User: The target is the ferrous iron transporter FeoA-like domain-containing protein from Acidithiobacillus.

Target sequence: MPTPASPTSSCRLDQLSSAHPAQITQITGDRAQQQRLKMLGIRPGVALKIVHGPNKRGVVVQIQGGRFAIGKSLAQEIIVKEITI

Starting antibody Fv, with heavy (HC) and light (LC) chains each numbered sequentially: VH: QVQLQQSGPRLVRPSQTLSLTCAISGDSLSNEFRVWSWIRQSPSRGLEWLGRTLSIPVWTNDYAVSVKSRITVNPDTSRNQFTLQLNSVTPEDTALYYCARESLQIKGDSSRNLFYWGQGTLVTVSS VL: QSALTQPASVSGSPGQSITISCTGTSSDNGSNHALNWYQQHPDKAPKVLLYEVSRRASGVSSRFSGSKSGNTASLTISGLQAEDQADYHCSSRDPHQRMVFGGGTKLTVL

A model of the two together, with the target as the first chain:
Amino acid sequence: MPTPASPTSSCRLDQLSSAHPAQITQITGDRAQQQRLKMLGIRPGVALKIVHGPNKRGVVVQIQGGRFAIGKSLAQEIIVKEITI
Amino acid sequence: QVQLQQSGPRLVRPSQTLSLTCAISGDSLSNEFRVWSWIRQSPSRGLEWLGRTLSIPVWTNDYAVSVKSRITVNPDTSRNQFTLQLNSVTPEDTALYYCARESLQIKGDSSRNLFYWGQGTLVTVSS
Amino acid sequence: QSALTQPASVSGSPGQSITISCTGTSSDNGSNHALNWYQQHPDKAPKVLLYEVSRRASGVSSRFSGSKSGNTASLTISGLQAEDQADYHCSSRDPHQRMVFGGGTKLTVL
């Protein structure tokens, strides 16, 4: 289950520790899927935190607009930066 | 430039509620990724963090154990200000009170790490 | 109630270097991102000098530098000047991410 090493501060949502909230920086992949996520409020610039997971089924996130279950493959296309207080 | 302007009474009687307001310019409470806090300073205890409110992603509060039962920090996004309420004060609550925007880290983005202090409000609790 | 230990006072002469220590317990040594230093002149609010152990805030002279080894952080002021006479505070976060402050250090420039 390796992901490409990156010298940047970004990571995939499926790799985010549940200990920290994060800011979405990019959503990759299919444009139709990006638009559906945007309609839910899941778009670059938005803060999120993990409520459950990540695990092999996916992750449940909290954003301002509510809680959403995100499947494993889609979580790999959501790029975030960790927020530490 | 972010500026924090405090207001509120200088004298509060024992058993009453201390209330202070912090007005924000150069930033907005409606912006995520901000931490807004109250800190006080006294000769006997030095600087003492009291608590904070933050929206990352939803509004939450966190309070120092020593005041947790008496403190409320409230954001007011419509007025772009946040307040401190400290109930049941005693002379031991006499202090110089500061509001602040605490630093936080978004990995790879140092522009949000700056800590800003209000000008301070000396509050005396006495009969 | 201070979770961070600082010397109560230090002194130095103009042109000298001095170091102010800030020692925590192992439970407050989380991330370096939370270790800050503040300068406070009489009757003024504190002002951030350093954040993330060693990063200078905007406008802060390179005479101010910071380091951390284990649970002890150090603020070093080189080339002391009269205006450096002030109180110096450190802060960090406890295991629950609440801020904690050192007791403060009064610097006298003789």

Reply: Every structure and outcome here is a computed prediction, with no laboratory measurement behind it.

User: What happens with phenylalanine in place of HC Val35 and methionine in place of HC Pro57?

Reply: Predicted affinity is much lower. In the parent sequence, Val35 in CDR-H1 rests against target Ile85, while Pro57 in CDR-H2 fits against target strand residues Ala47, Leu48, Lys49, Ile63 and Gln62. The variant cannot be placed reliably. Larger side chains may crowd these sites, but neither mutation can be blamed individually.

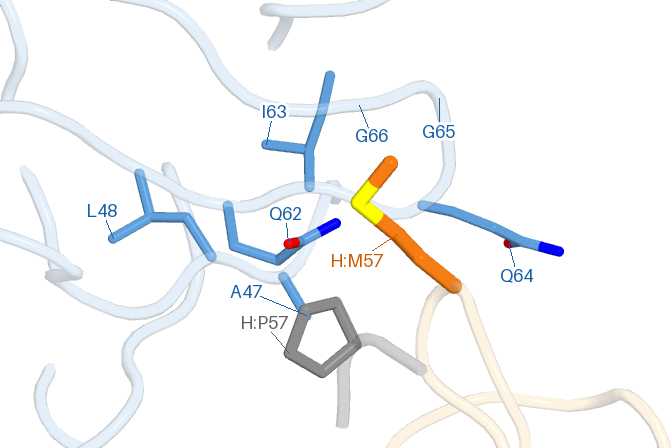
Methionine in place of HC Pro57, overlaid on the parent pose near target Ala47, Leu48 and Gln62, with the old side chain gray, the new orange and the target blue. Throughout, dashed lines are the polar contacts of just the one model drawn; some don't hold up in repeat predictions, and the text doesn't count them.

User: What about lysine in place of HC Glu32 and proline in place of HC Ile56?

Reply: The calculation strongly disfavors this pair. In the parent, Glu32 in CDR-H1 hydrogen-bonds to the backbone of target Ala47, and Ile56 in CDR-H2 contacts target Pro21 and Ile83. No dependable pose emerges for the variant, so charge reversal and proline's constraint on the loop both remain possible causes.

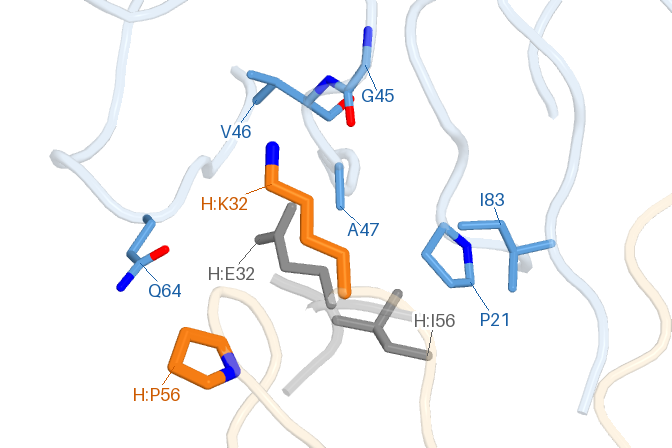
Lysine in place of HC Glu32 and proline in place of HC Ile56, overlaid on the parent pose near target Pro21, Ala47 and Ile83.

User: And histidine in place of HC Leu54, with asparagine in place of HC Ser55?

Reply: Predicted affinity is much higher, and this variant becomes the parent sequence. In CDR-H2, His54 keeps leucine's contact with target Ile85, and Asn55 grazes target Gln64, whereas serine had no consistent partner. HC Arg52 and Ile56 also come to lie against Ile85. Fuller enclosure of that hydrophobic side chain may explain the gain, which belongs to the pair.

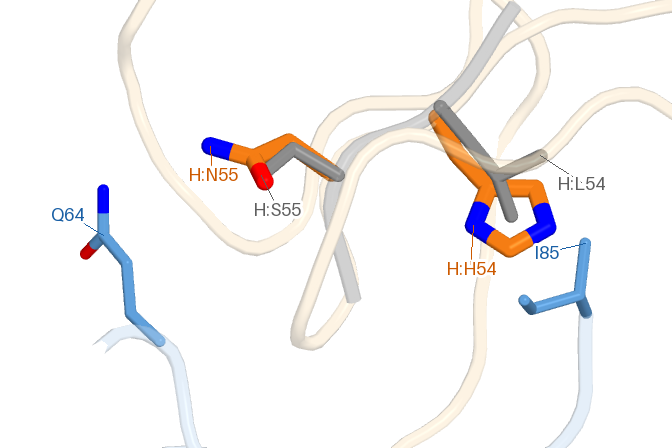
Histidine in place of HC Leu54 and asparagine in place of HC Ser55, with target Gln64 and Ile85.

User: What does glutamine in place of HC Glu32 do?

Reply: It is favored by the calculation and joins the parent sequence. By now Glu32 only skims target Gly45, Val46, Ala47 and Gln64, and glutamine brushes just Ala47 and Gln64. These faint contacts explain little, though a neutral amide may be easier to shield from water than a carboxylate.

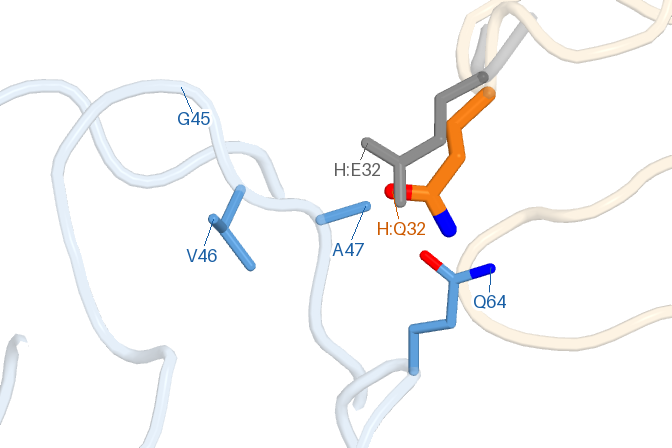
Glutamine in place of HC Glu32, beside target Gly45, Val46, Ala47 and Gln64.

User: How about glutamate in place of HC Val58 and lysine in place of HC Gln105?

Reply: Together they are strongly disfavored. Glu58 in CDR-H2 retains valine's contact with target Gln62 and adds a salt bridge to target Lys49. However, the pose shifts and CDR-H3 loosens: position 105 loses its backbone hydrogen bond with target Thr84, and HC Lys107 loses its hold on target Ser9 and Glu82. Those losses probably outweigh the new charge pair.

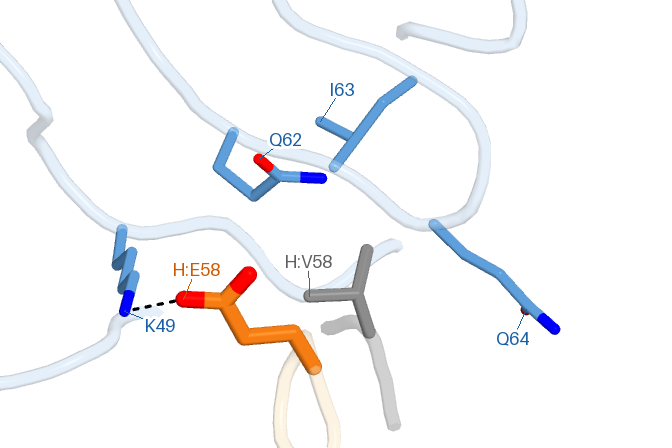
Glutamate in place of HC Val58, near target Lys49 and Gln62.

User: What follows from valine in place of HC Pro57?

Reply: Predicted affinity is lower. Valine meets the same target residues, Ala47, Leu48, Lys49, Gln62 and Ile63, so contacts alone do not account for it. Proline's ring may hold CDR-H2 in a shape that suits these strands.

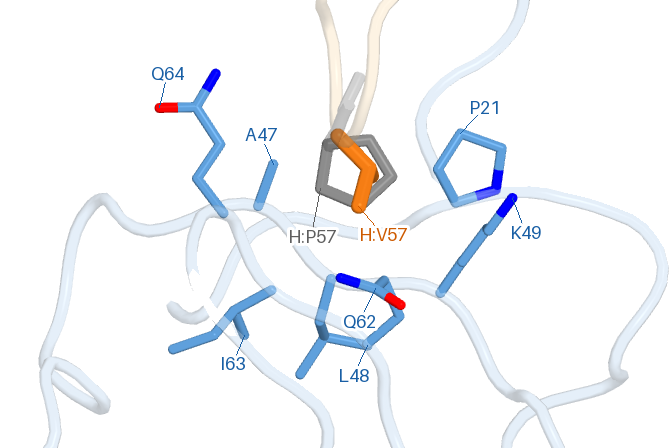
Valine in place of HC Pro57, facing target Ala47, Leu48, Lys49, Gln62 and Ile63.

User: And glutamate in place of HC Thr60, with lysine in place of LC Arg93?

Reply: Predicted affinity is essentially unchanged, so the parent sequence stays. Unlike threonine, Glu60 in CDR-H2 reaches the target, forming a salt bridge with its Lys49. Lys93 in CDR-L3 preserves arginine's hydrogen bond to the backbone of target Ile85 and also leans on that residue. Meanwhile, HC Lys107 stops packing against target Ser9. These changes may be small or may cancel.

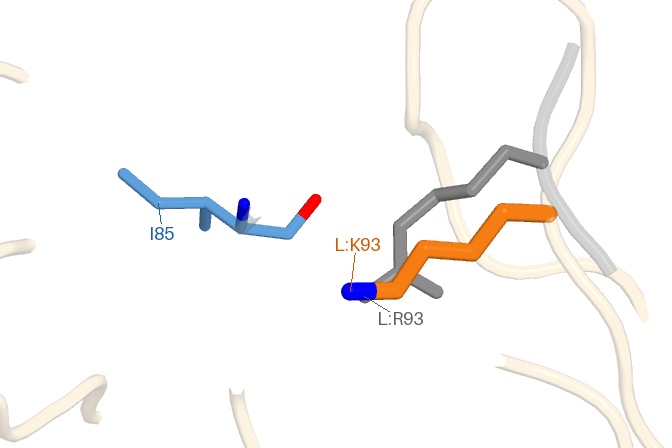
Lysine in place of LC Arg93, beside target Ile85.

User: What about asparagine in place of LC Gln97?

Reply: The calculation has no clear preference, and the mutation is not kept. Glutamine in CDR-L3 only grazes target Ile85, while the shorter asparagine hydrogen-bonds to its backbone. That bond may merely replace one with water.

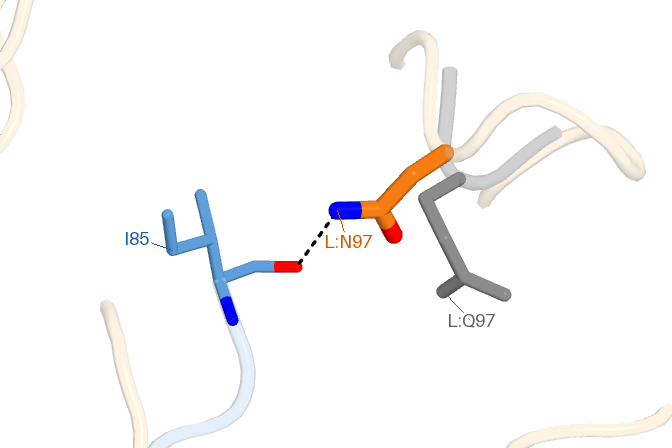
Asparagine in place of LC Gln97, beside target Ile85.

User: How does leucine in place of HC Gln105 fare?

Reply: Predicted affinity stays about level, and the parent keeps glutamine. Leucine preserves the backbone hydrogen bond with target Thr84 and adds packing there, while HC Leu104 settles against target Ile85. Main-chain pairing seems to matter more here than extra hydrophobic contact.

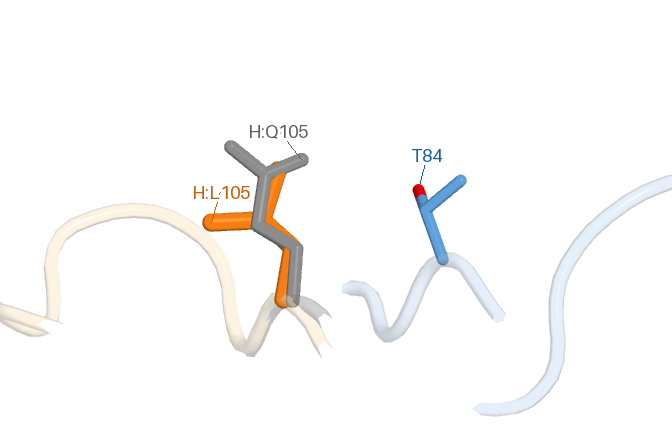
Leucine in place of HC Gln105, next to target Thr84.

User: What if valine in place of HC Pro57 comes with asparagine in place of LC His96?

Reply: The combination is disfavored. Valine again covers proline's patch, and neither residue at CDR-L3 position 96 engages the target consistently. LC His33 gains a hydrogen bond to target Thr84, and LC Arg93 packs against target Ile85. The outcome nevertheless resembles that of valine alone, suggesting that losing proline is the main cost.

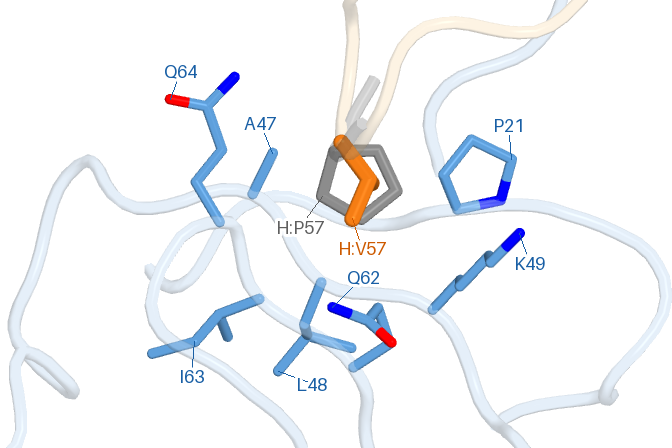
Valine in place of HC Pro57 in the paired variant, near target Ala47, Lys49 and Gln62.

User: And histidine in place of HC Gly108?

Reply: This lowers predicted affinity. Glycine in CDR-H3 lightly touches target Ser9, but histidine finds no lasting partner. Although HC Leu104 gains contact with target Ile85, HC Ile106 leaves target Lys81, and HC Lys107 loses both its packing against target Ser9 and its backbone bond with target Glu82. A side chain here may distort the loop.

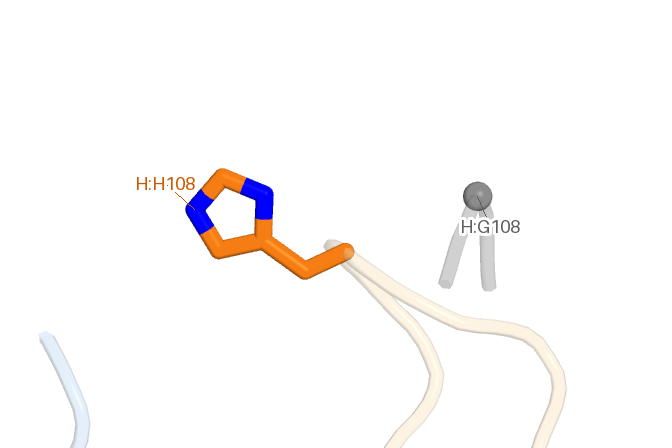
Histidine in place of HC Gly108, with the parent overlaid on the new pose and no target residue close enough to draw.

User: What does isoleucine in place of HC His54 do?

Reply: It is strongly disfavored by the calculation. Isoleucine still contacts target Ile85, and LC Arg93 gains packing there, but HC Ile56 loses it. Histidine's flat ring may leave its neighbors more room around Ile85 than a branched aliphatic side chain does.

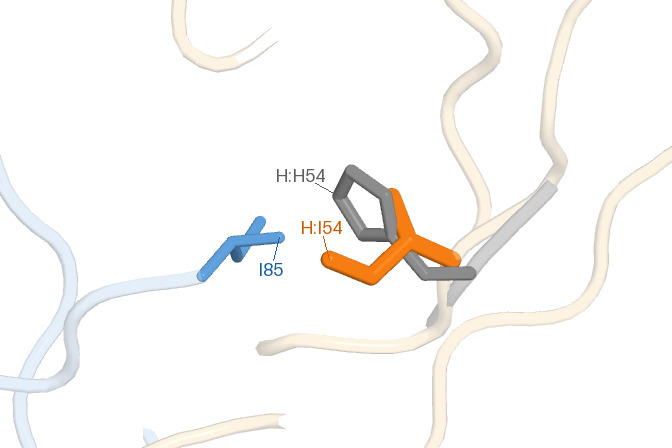
Isoleucine in place of HC His54, against target Ile85.

User: What about alanine in place of HC Gly108?

Reply: Predicted affinity falls. Glycine's light touch on target Ser9 disappears and the pose moves, bringing LC Gln97 against target His20. HC Gln105 loses its backbone bond with target Thr84, while HC Ile106 and Lys107 lose packing against target Lys81 and Ser9, respectively. Since even a methyl group is costly, the loop may need backbone angles that glycine adopts most easily.

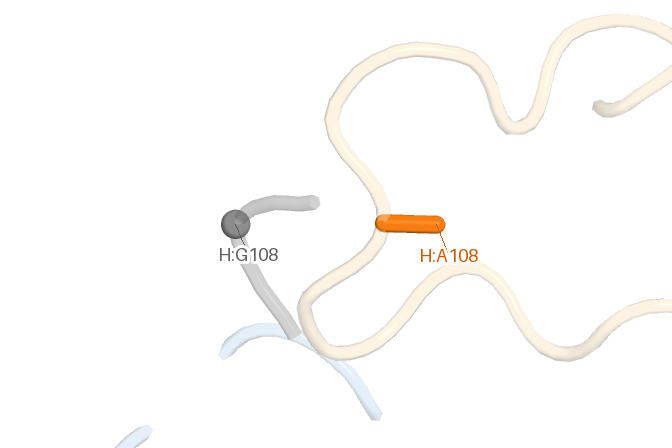
Alanine in place of HC Gly108, with the parent overlaid on the new pose and no target residue within drawing range.

User: And phenylalanine in place of HC Ile56?

Reply: Predicted affinity is far lower. Phenylalanine retains isoleucine's contacts with target Pro21 and Ile85, but HC His54 loses its packing against Ile85 as HC Leu104 gains some. The bulky ring may disturb the fit of CDR-H2 around that residue.

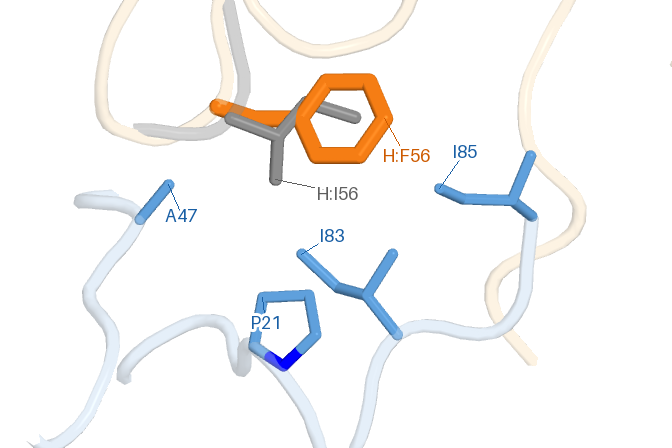
Phenylalanine in place of HC Ile56, among target Pro21, Ala47, Ile83 and Ile85.

User: What happens with alanine in place of HC Val35 and isoleucine in place of HC Gly108?

Reply: The calculation disfavors them heavily. The parent's valine contacts target Ile85 and its glycine brushes target Ser9, but the variant's placement is too uncertain to describe. Alanine could leave a gap and isoleucine could strain CDR-H3, though their effects cannot be separated.

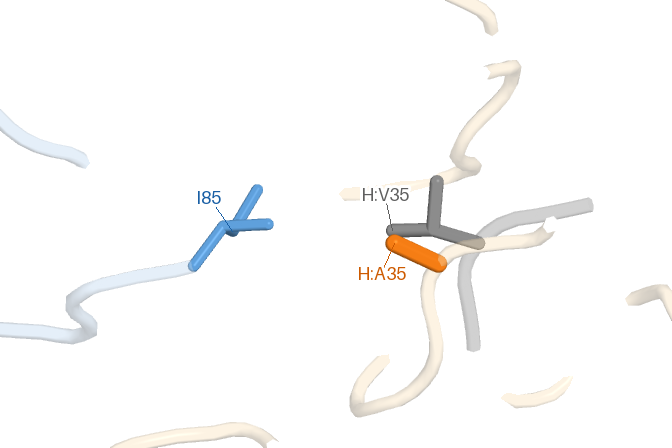
Alanine in place of HC Val35, with target Ile85.

User: How about serine in place of HC Phe33?

Reply: That mutation is disfavored. The CDR-H1 ring spans target Gln23, Gly45, Ala47 and Ile83, whereas serine scarcely reaches Gln23. HC Gln32 gains packing against target Ala47, but HC Val35 and Arg52 part from target Ile85, and HC Pro57 from target Ile63. The ring probably both covers the strands and steadies nearby contacts.

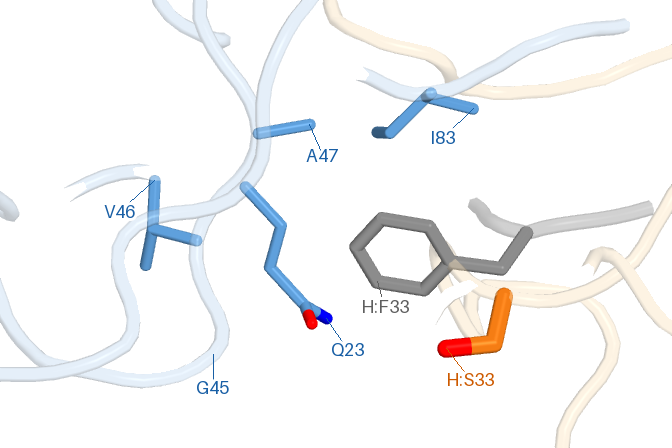
Serine in place of HC Phe33, facing target Gln23, Gly45, Ala47 and Ile83.

User: Which design comes out best overall, and what does this target want from a binder?

Reply: The best carries glutamine in place of HC Glu32, histidine in place of HC Leu54 and asparagine in place of HC Ser55. Its predicted affinity is much higher than the starting design's, and its interface is modelled with moderate confidence.

Final sequence: VH: QVQLQQSGPRLVRPSQTLSLTCAISGDSLSNQFRVWSWIRQSPSRGLEWLGRTHNIPVWTNDYAVSVKSRITVNPDTSRNQFTLQLNSVTPEDTALYYCARESLQIKGDSSRNLFYWGQGTLVTVSS VL: QSALTQPASVSGSPGQSITISCTGTSSDNGSNHALNWYQQHPDKAPKVLLYEVSRRASGVSSRFSGSKSGNTASLTISGLQAEDQADYHCSSRDPHQRMVFGGGTKLTVL

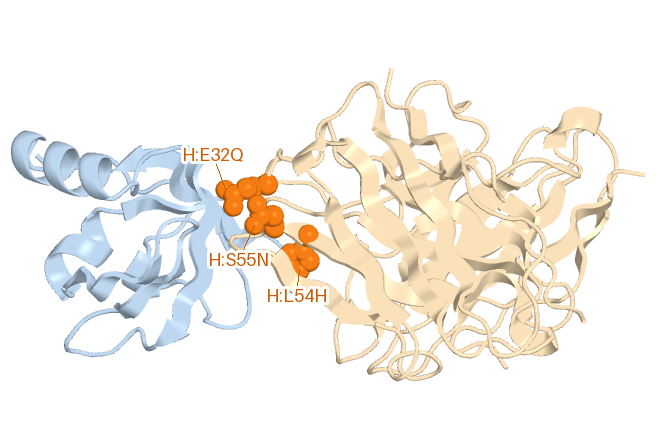
The whole final complex, with the target pale blue, the binder pale orange and side chains that differ from the start as orange spheres.

The predictions favor a close fit around target Ile85, supplied by HC Val35, Arg52, His54 and Ile56, with LC His33 and Arg93 hydrogen-bonding to its backbone. Across the target's strands, they prefer an aromatic ring at HC 33, proline at HC 57 and neutral glutamine over glutamate at HC 32. They also favor glycine at HC 108, apparently to preserve the backbone pairing of HC Gln105 and Lys107 with target Thr84 and Glu82.

They disfavor isoleucine at HC 54, phenylalanine at HC 56, shrinking HC Phe33 to serine and replacing HC Pro57 or Gly108. Variants that add a salt bridge to target Lys49 or another hydrogen bond to target Ile85 show no net predicted gain, so preserving loop shape and packing appears more useful than adding polar contacts.